Fitting a minibinder to a helix and a loop

A surface that mixes nonpolar side chains, charged groups and exposed backbone poses a chemical problem: a binder must cover the greasy parts without stranding polar atoms away from both water and partners. The target here, a putative sensory transduction regulator from Actinocorallia, presented such a surface along a helix and the loop after it.

Target sequence: MAQIAMIQAYVEKLAKEMLQIDGPLAVDKDGSIPVRRGSALYYVDVVDRGENPHLVRVWSIVLRGAAGGRQLLKALNSINSRILQARAYVTDDGDVIMSTELLAETLTVDNLSYACDAIGDLADRFDDELQADFSGEKSFEEEEDEDAVTV

Starting minibinder, 72 residues: MPVERVELSEEEIRRYEDVIREQMEEVREHAERYGSAQDPYKVFETDDYYLYLVITVKDGEGSYFFIRERKR

This is the structural model for those sequences.
Amino acid sequence: MAQIAMIQAYVEKLAKEMLQIDGPLAVDKDGSIPVRRGSALYYVDVVDRGENPHLVRVWSIVLRGAAGGRQLLKALNSINSRILQARAYVTDDGDVIMSTELLAETLTVDNLSYACDAIGDLADRFDDELQADFSGEKSFEEEEDEDAVTV
Amino acid sequence: MPVERVELSEEEIRRYEDVIREQMEEVREHAERYGSAQDPYKVFETDDYYLYLVITVKDGEGSYFFIRERKR
């Protein structure tokens, strides 16, 4: 418990530094830090593994409520074969997630910033393609945390 | 990990009493919108390290601790 709170505080400090914010960040009830970068909305959170090493996850919902099925899974497999250091998957609710994880113990503002840029770029690159083919809603265009910081 | 939790003496904590109260109030306001909140706030630095006050508000109850980050 105390170790996770220390890691969360460090991640928040790095996020404030990356985003050039002096005050408290908007943090969701589950501890996720929502960040808006251009048209992309992504989240940073700490993954409590119950053991060392701990992880920091950067992730974005690319599409909500996608019509599932075999064609979507083939499309995700095609995406996954073409990208580095990230994965795309669909949840039971039809949400398509793009995510990556970093080691908390070696985290710096630079590698956090790189991961955030990568997730944002991948989410932008694939959200229009997936929406056109699978009739979902993009998660970041209309409804999001009003207090998410725009970079 | 470049940060560590630190225990300050009661005299040292008194030095930061006003900052703790002010940050607690600000973080409580933030937590009212989100259910809980935590905020690291730099209170001191030397050539070797930064010292942060970390305020946590959860279920309306506030607490705090300090962490030290070594400068690179």

All structures and effects on binding were computed, not measured, and may be mistaken. Each step mutated the working design, the best so far, and was judged against it.

The first step put tyrosine in place of binder His30, and predicted binding was about the same. Histidine had lain against target Pro24, Leu25 and Ala26, hydrogen bonding to the Leu25 backbone. Tyrosine kept only Pro24, but new hydrogen bonds from binder Ser36 and Gln38 to the same loop may have compensated. Histidine stayed.

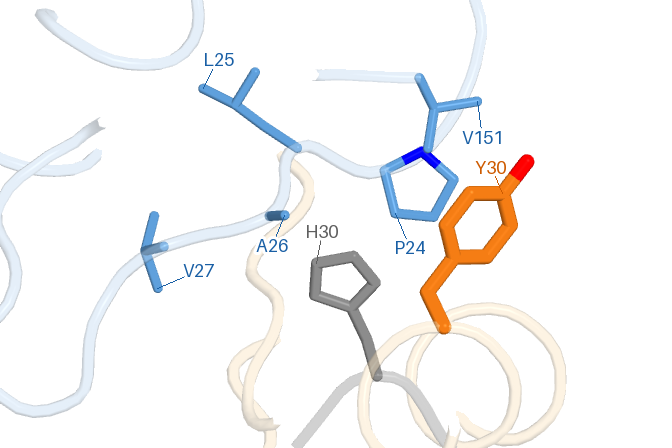
Tyrosine (orange) in place of binder His30 (gray), with target Pro24, Leu25, Ala26 and Val27 (blue). Throughout, dashed lines are the polar contacts of just the one model drawn; the discussion ignores those that don't recur across predictions.

Tyrosine in place of Gln38, on the binder's second strand, left the modelled interaction essentially unchanged. Glutamine had rested on target Glu12, whereas tyrosine reached Ala5, Gln8 and Ala9 and bonded to Glu12 through its backbone. The wider contact brought no evident advantage, and the mutation was dropped.

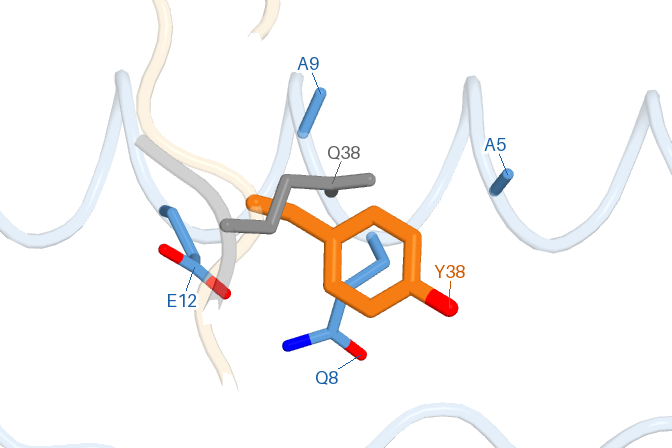
Tyrosine in place of binder Gln38, with target Ala5, Gln8, Ala9 and Glu12.

With tyrosine in place of Pro40, the design was a far poorer predicted binder. Proline, also on the second strand, had nestled against target Glu12 and Lys13, its backbone hydrogen bonded to Lys16. The mutant could not be placed reliably, so crowding by the large ring was only a possible explanation.

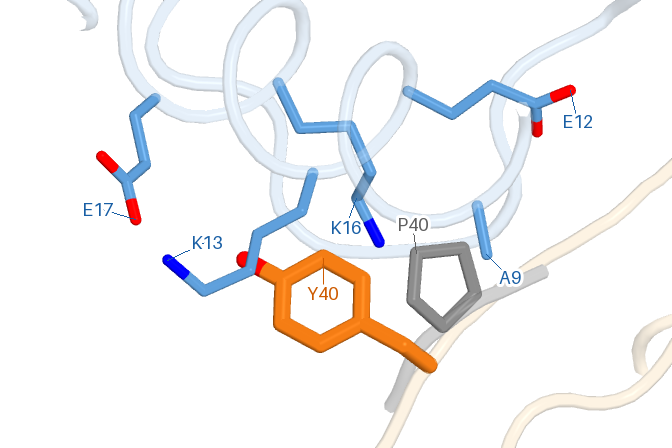
Tyrosine in place of binder Pro40, with target Glu12, Lys13 and Lys16.

Next came tyrosine in place of binder Asp39, and predicted binding was much weaker. Aspartate had formed a salt bridge with target Lys16 and touched Pro24. No trustworthy complex emerged to explain the loss, though the site may have needed a compact polar residue.

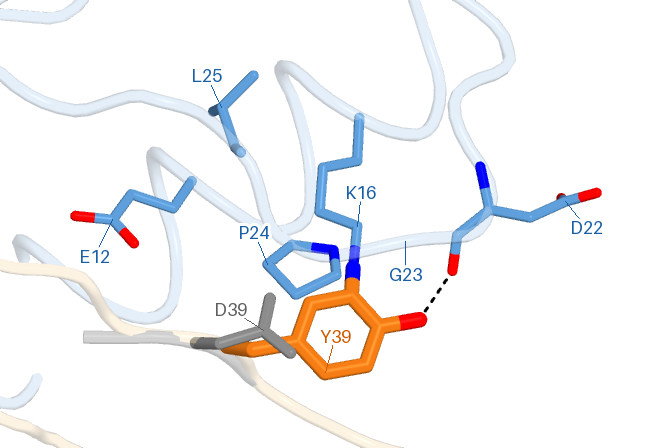
Tyrosine in place of binder Asp39, with target Lys16, Asp22 and Pro24.

Asparagine in place of the same Asp39 was expected to enhance affinity, and it entered the working design. A hydrogen bond to target Lys16 replaced the salt bridge, the Pro24 contact survived, and binder Glu69 met target Tyr10. A neutral group of similar size perhaps sat more comfortably near the target's acidic Glu12 and Asp22.

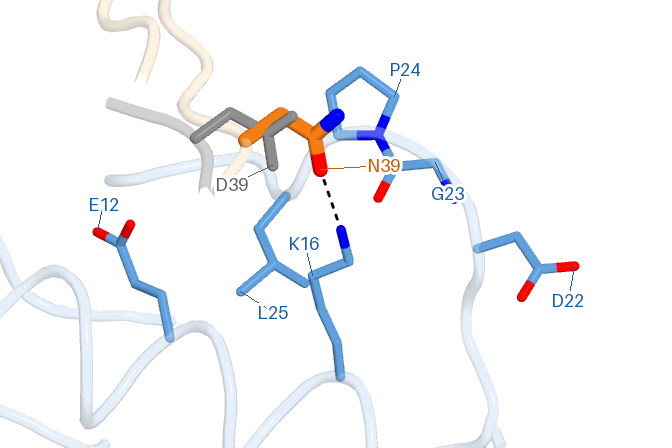
Asparagine in place of binder Asp39, with target Glu12, Lys16, Asp22 and Pro24.

With asparagine in place of Gly35, in a binder loop, the modelled interaction got weaker. Glycine had made no lasting contact, while asparagine reached target Lys29. However, binder Gln38 lost its hydrogen bond to target Glu12, and binder Pro40 traded packing against target Lys16 for Ala9. Glycine's backbone freedom may have helped seat the adjoining strand.

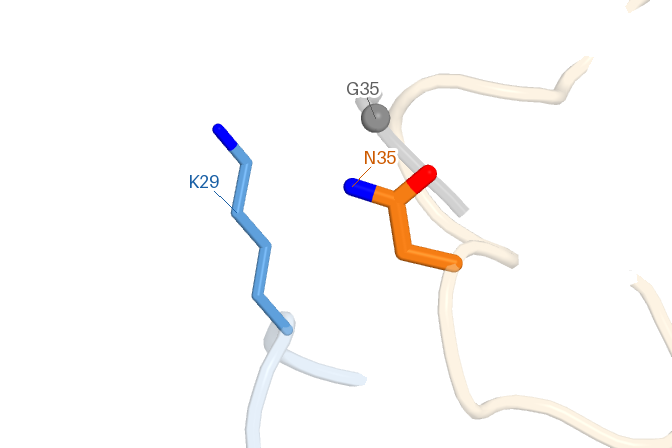
Asparagine in place of binder Gly35, near target Lys29, with the old binder overlaid on the new pose.

One step combined tryptophan in place of Gln38 with tryptophan in place of Phe65, on the binder's fourth strand, and the result was expected to be a weaker binder. Trp38 spread over target Ala5, Gln8, Glu12 and Val27 and paired with the Leu25 backbone, but lost the hydrogen bond to Glu12. Trp65 added target Met6 and Ala9 to phenylalanine's contact with Ala5. Extra contact was not enough, though neither mutation could be blamed alone.

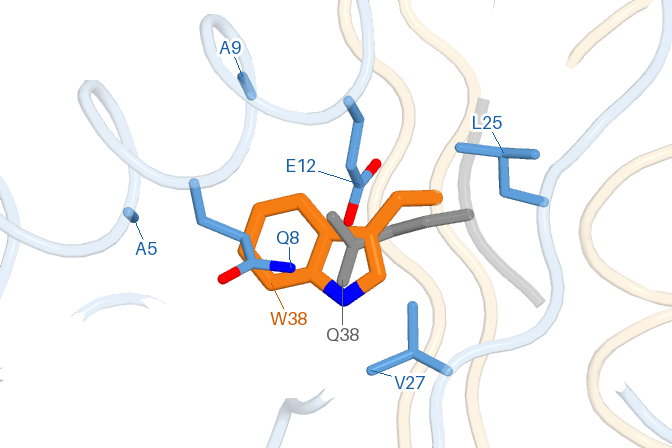
Tryptophan in place of binder Gln38, with target Ala5, Gln8, Glu12, Leu25 and Val27.

Leucine in place of binder Phe65 was expected to reduce affinity. The ring had leaned on target Ala5, but leucine found no steady partner, and binder Gln38 lost its hydrogen bond to target Glu12. Leucine was probably too short to reach the helix.

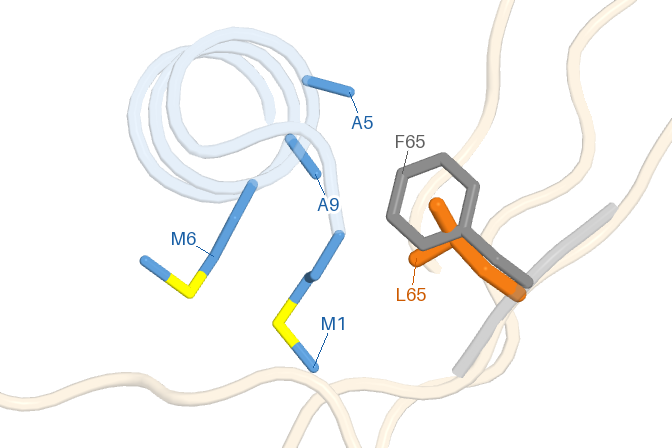
Leucine in place of binder Phe65, with target Ala5, Met6 and Ala9.

Phenylalanine in place of His30, together with arginine in place of Gln38, gave a better predicted binder, and both were carried forward. Histidine by then touched only target Pro24, whereas phenylalanine also covered Leu25 and Ala26. Arginine turned glutamine's hydrogen bond with target Glu12 into a salt bridge and bonded to Gln8. Backbone hydrogen bonds also joined binder Arg38 to target Leu25 and binder Ser36 to target Val27. A nonpolar ring on nonpolar residues and a cation beside an acid both made chemical sense, but their effects were not separated.

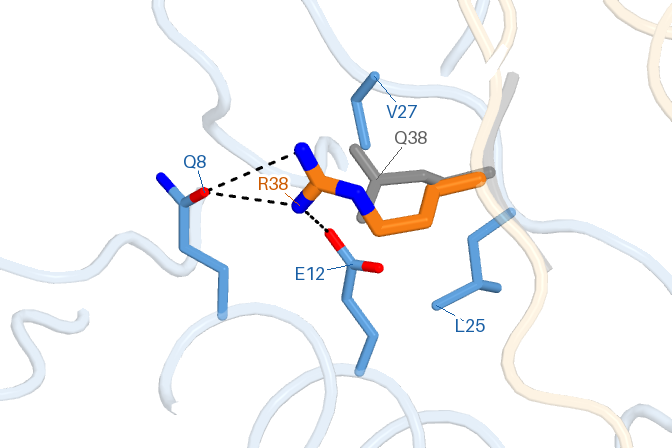
Arginine in place of binder Gln38, with target Gln8, Glu12, Leu25 and Val27.

Aspartate in place of Glu26, on the binder's helix, made little difference to predicted binding and was not kept. The shorter side chain lost target Pro24, while binder Ile67 picked up target Met6. The lost contact was apparently minor or offset.

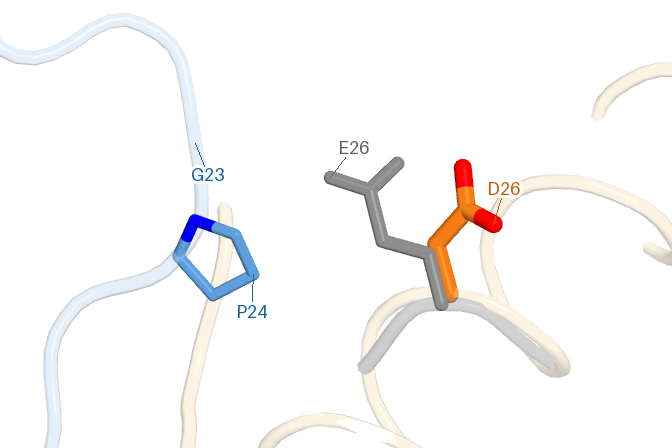
Aspartate in place of binder Glu26, with target Gly23 and Pro24.

Glutamine in place of binder Ala37 made the modelled interaction far weaker. Alanine had only grazed target Leu25 and Val27, and glutamine did little more. Yet the flanking backbone bonds from binder Ser36 and Arg38 disappeared, as did the contact of binder Phe30 with target Leu25. A small side chain here probably let the two backbones approach.

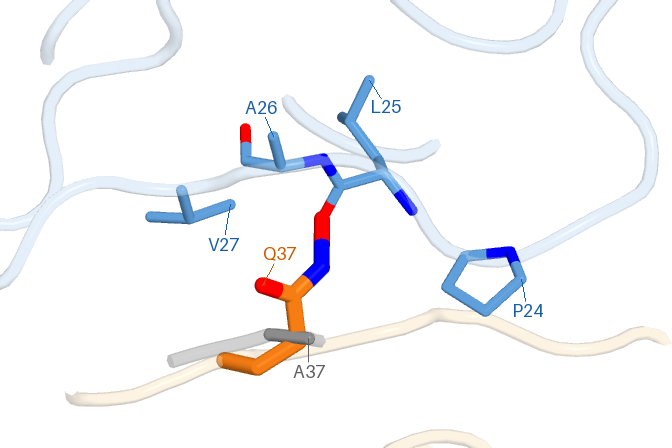
Glutamine in place of binder Ala37, with target Leu25, Ala26 and Val27.

At the binder's amino terminus, aspartate in place of Met1 was expected to reduce affinity sharply. Methionine had lain against target Ile7 and Glu105. Aspartate held neither, and binder Tyr34 lost target Ala26. A short acid was presumably a poor match for both a hydrocarbon side chain and another acid.

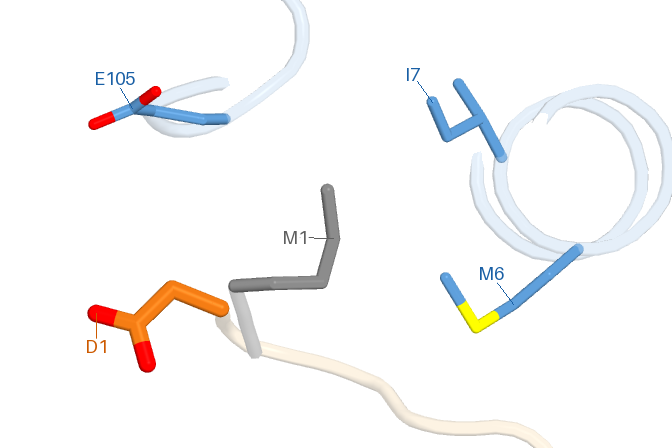
Aspartate in place of binder Met1, with target Met6, Ile7 and Glu105.

Aspartate in place of Tyr52, on the binder's third strand, yielded a poorer predicted binder. Both residues touched target Lys13, and aspartate even added a salt bridge. That bridge may not have repaid the cost of stripping water from the charges and losing the ring's broad surface.

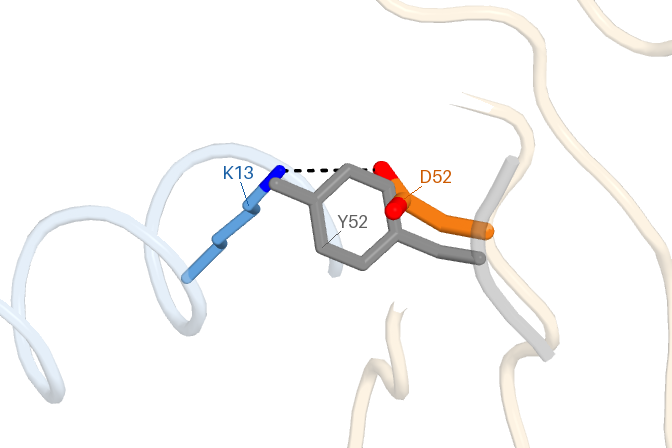
Aspartate in place of binder Tyr52, with target Lys13.

With isoleucine in place of Lys58, on the same strand, predicted binding was stronger, and the mutation was adopted. Lysine had only brushed target Lys29, and isoleucine made similarly faint contact with Val27, Asp28 and Lys29. Nearby, binder Asp59 met target Lys29, binder Ser36 settled against target Val27, and binder Arg38 bonded to the backbone of target Gly31. Removing repulsion between the lysines plausibly let this region close up.

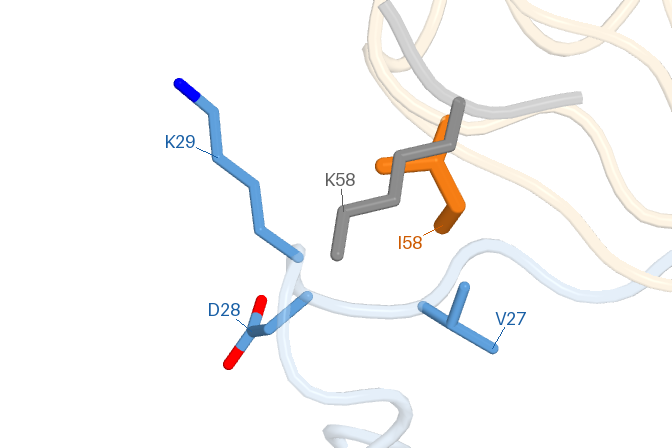
Isoleucine in place of binder Lys58, with target Val27, Asp28 and Lys29.

Tyrosine in place of binder Phe44 left predicted binding about where it was. Neither ring engaged the target from this second-strand position, and phenylalanine stayed.

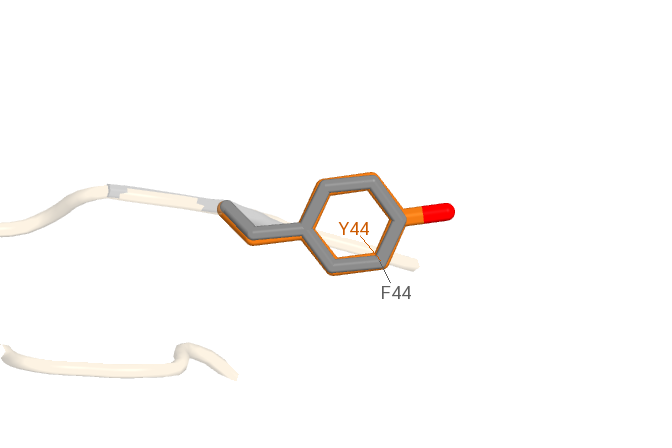
Tyrosine in place of binder Phe44, with no target residue near enough to draw.

Asparagine in place of Ser36, in the binder loop, strengthened the modelled interaction and was retained. Like serine, it lay against target Val27 and paired with its backbone. Elsewhere, binder Ile67 gained target Ala9, while binder Arg38 lost its packing against target Gln8. These shifts did not clearly explain the gain.

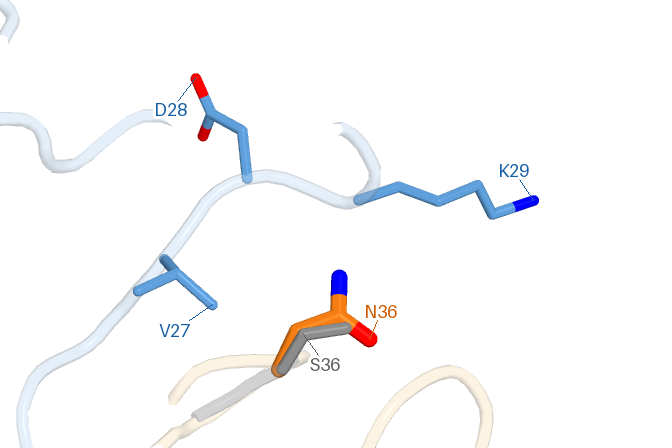
Asparagine in place of binder Ser36, with target Val27, Asp28 and Lys29.

The best design overall carried Phe30, Asn36, Arg38, Asn39 and Ile58. Its interface was modelled with confidence, and it was expected to be a far stronger binder than the starting design.

Final sequence: MPVERVELSEEEIRRYEDVIREQMEEVREFAERYGNARNPYKVFETDDYYLYLVITVIDGEGSYFFIRERKR

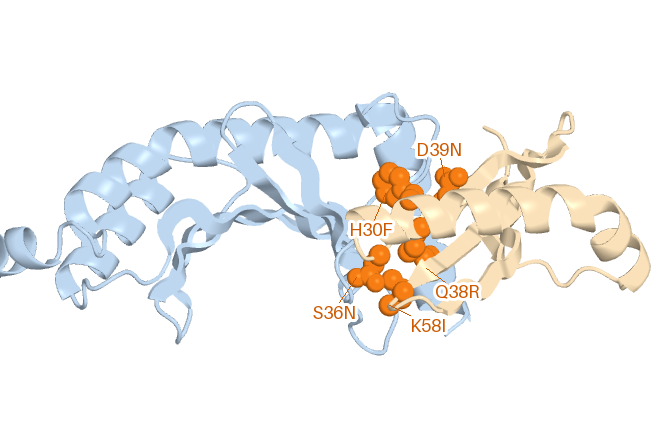
The final complex, with the target pale blue, the binder pale orange and the mutated side chains as orange spheres.

For this target, the predictions favored a binder whose positions 36 and 38 paired with the backbone of target Val27 and Leu25. The preferred binder segment had glycine at 35, asparagine at 36, a small alanine at 37, a compact neutral amide at 39 facing target Lys16, and proline at 40. Arginine at 38, against target Glu12, and phenylalanine at 30, over target Pro24 to Ala26, were favored as a pair.

Around that segment, the models preferred methionine at binder position 1 against target Ile7, tyrosine at 52 along target Lys13, phenylalanine at 65 against target Ala5, and an uncharged isoleucine at 58 near target Lys29. They argued against larger side chains at binder positions 35, 37, 39 and 40, aspartate at 1 or 52, leucine at 65, and paired tryptophans at 38 and 65.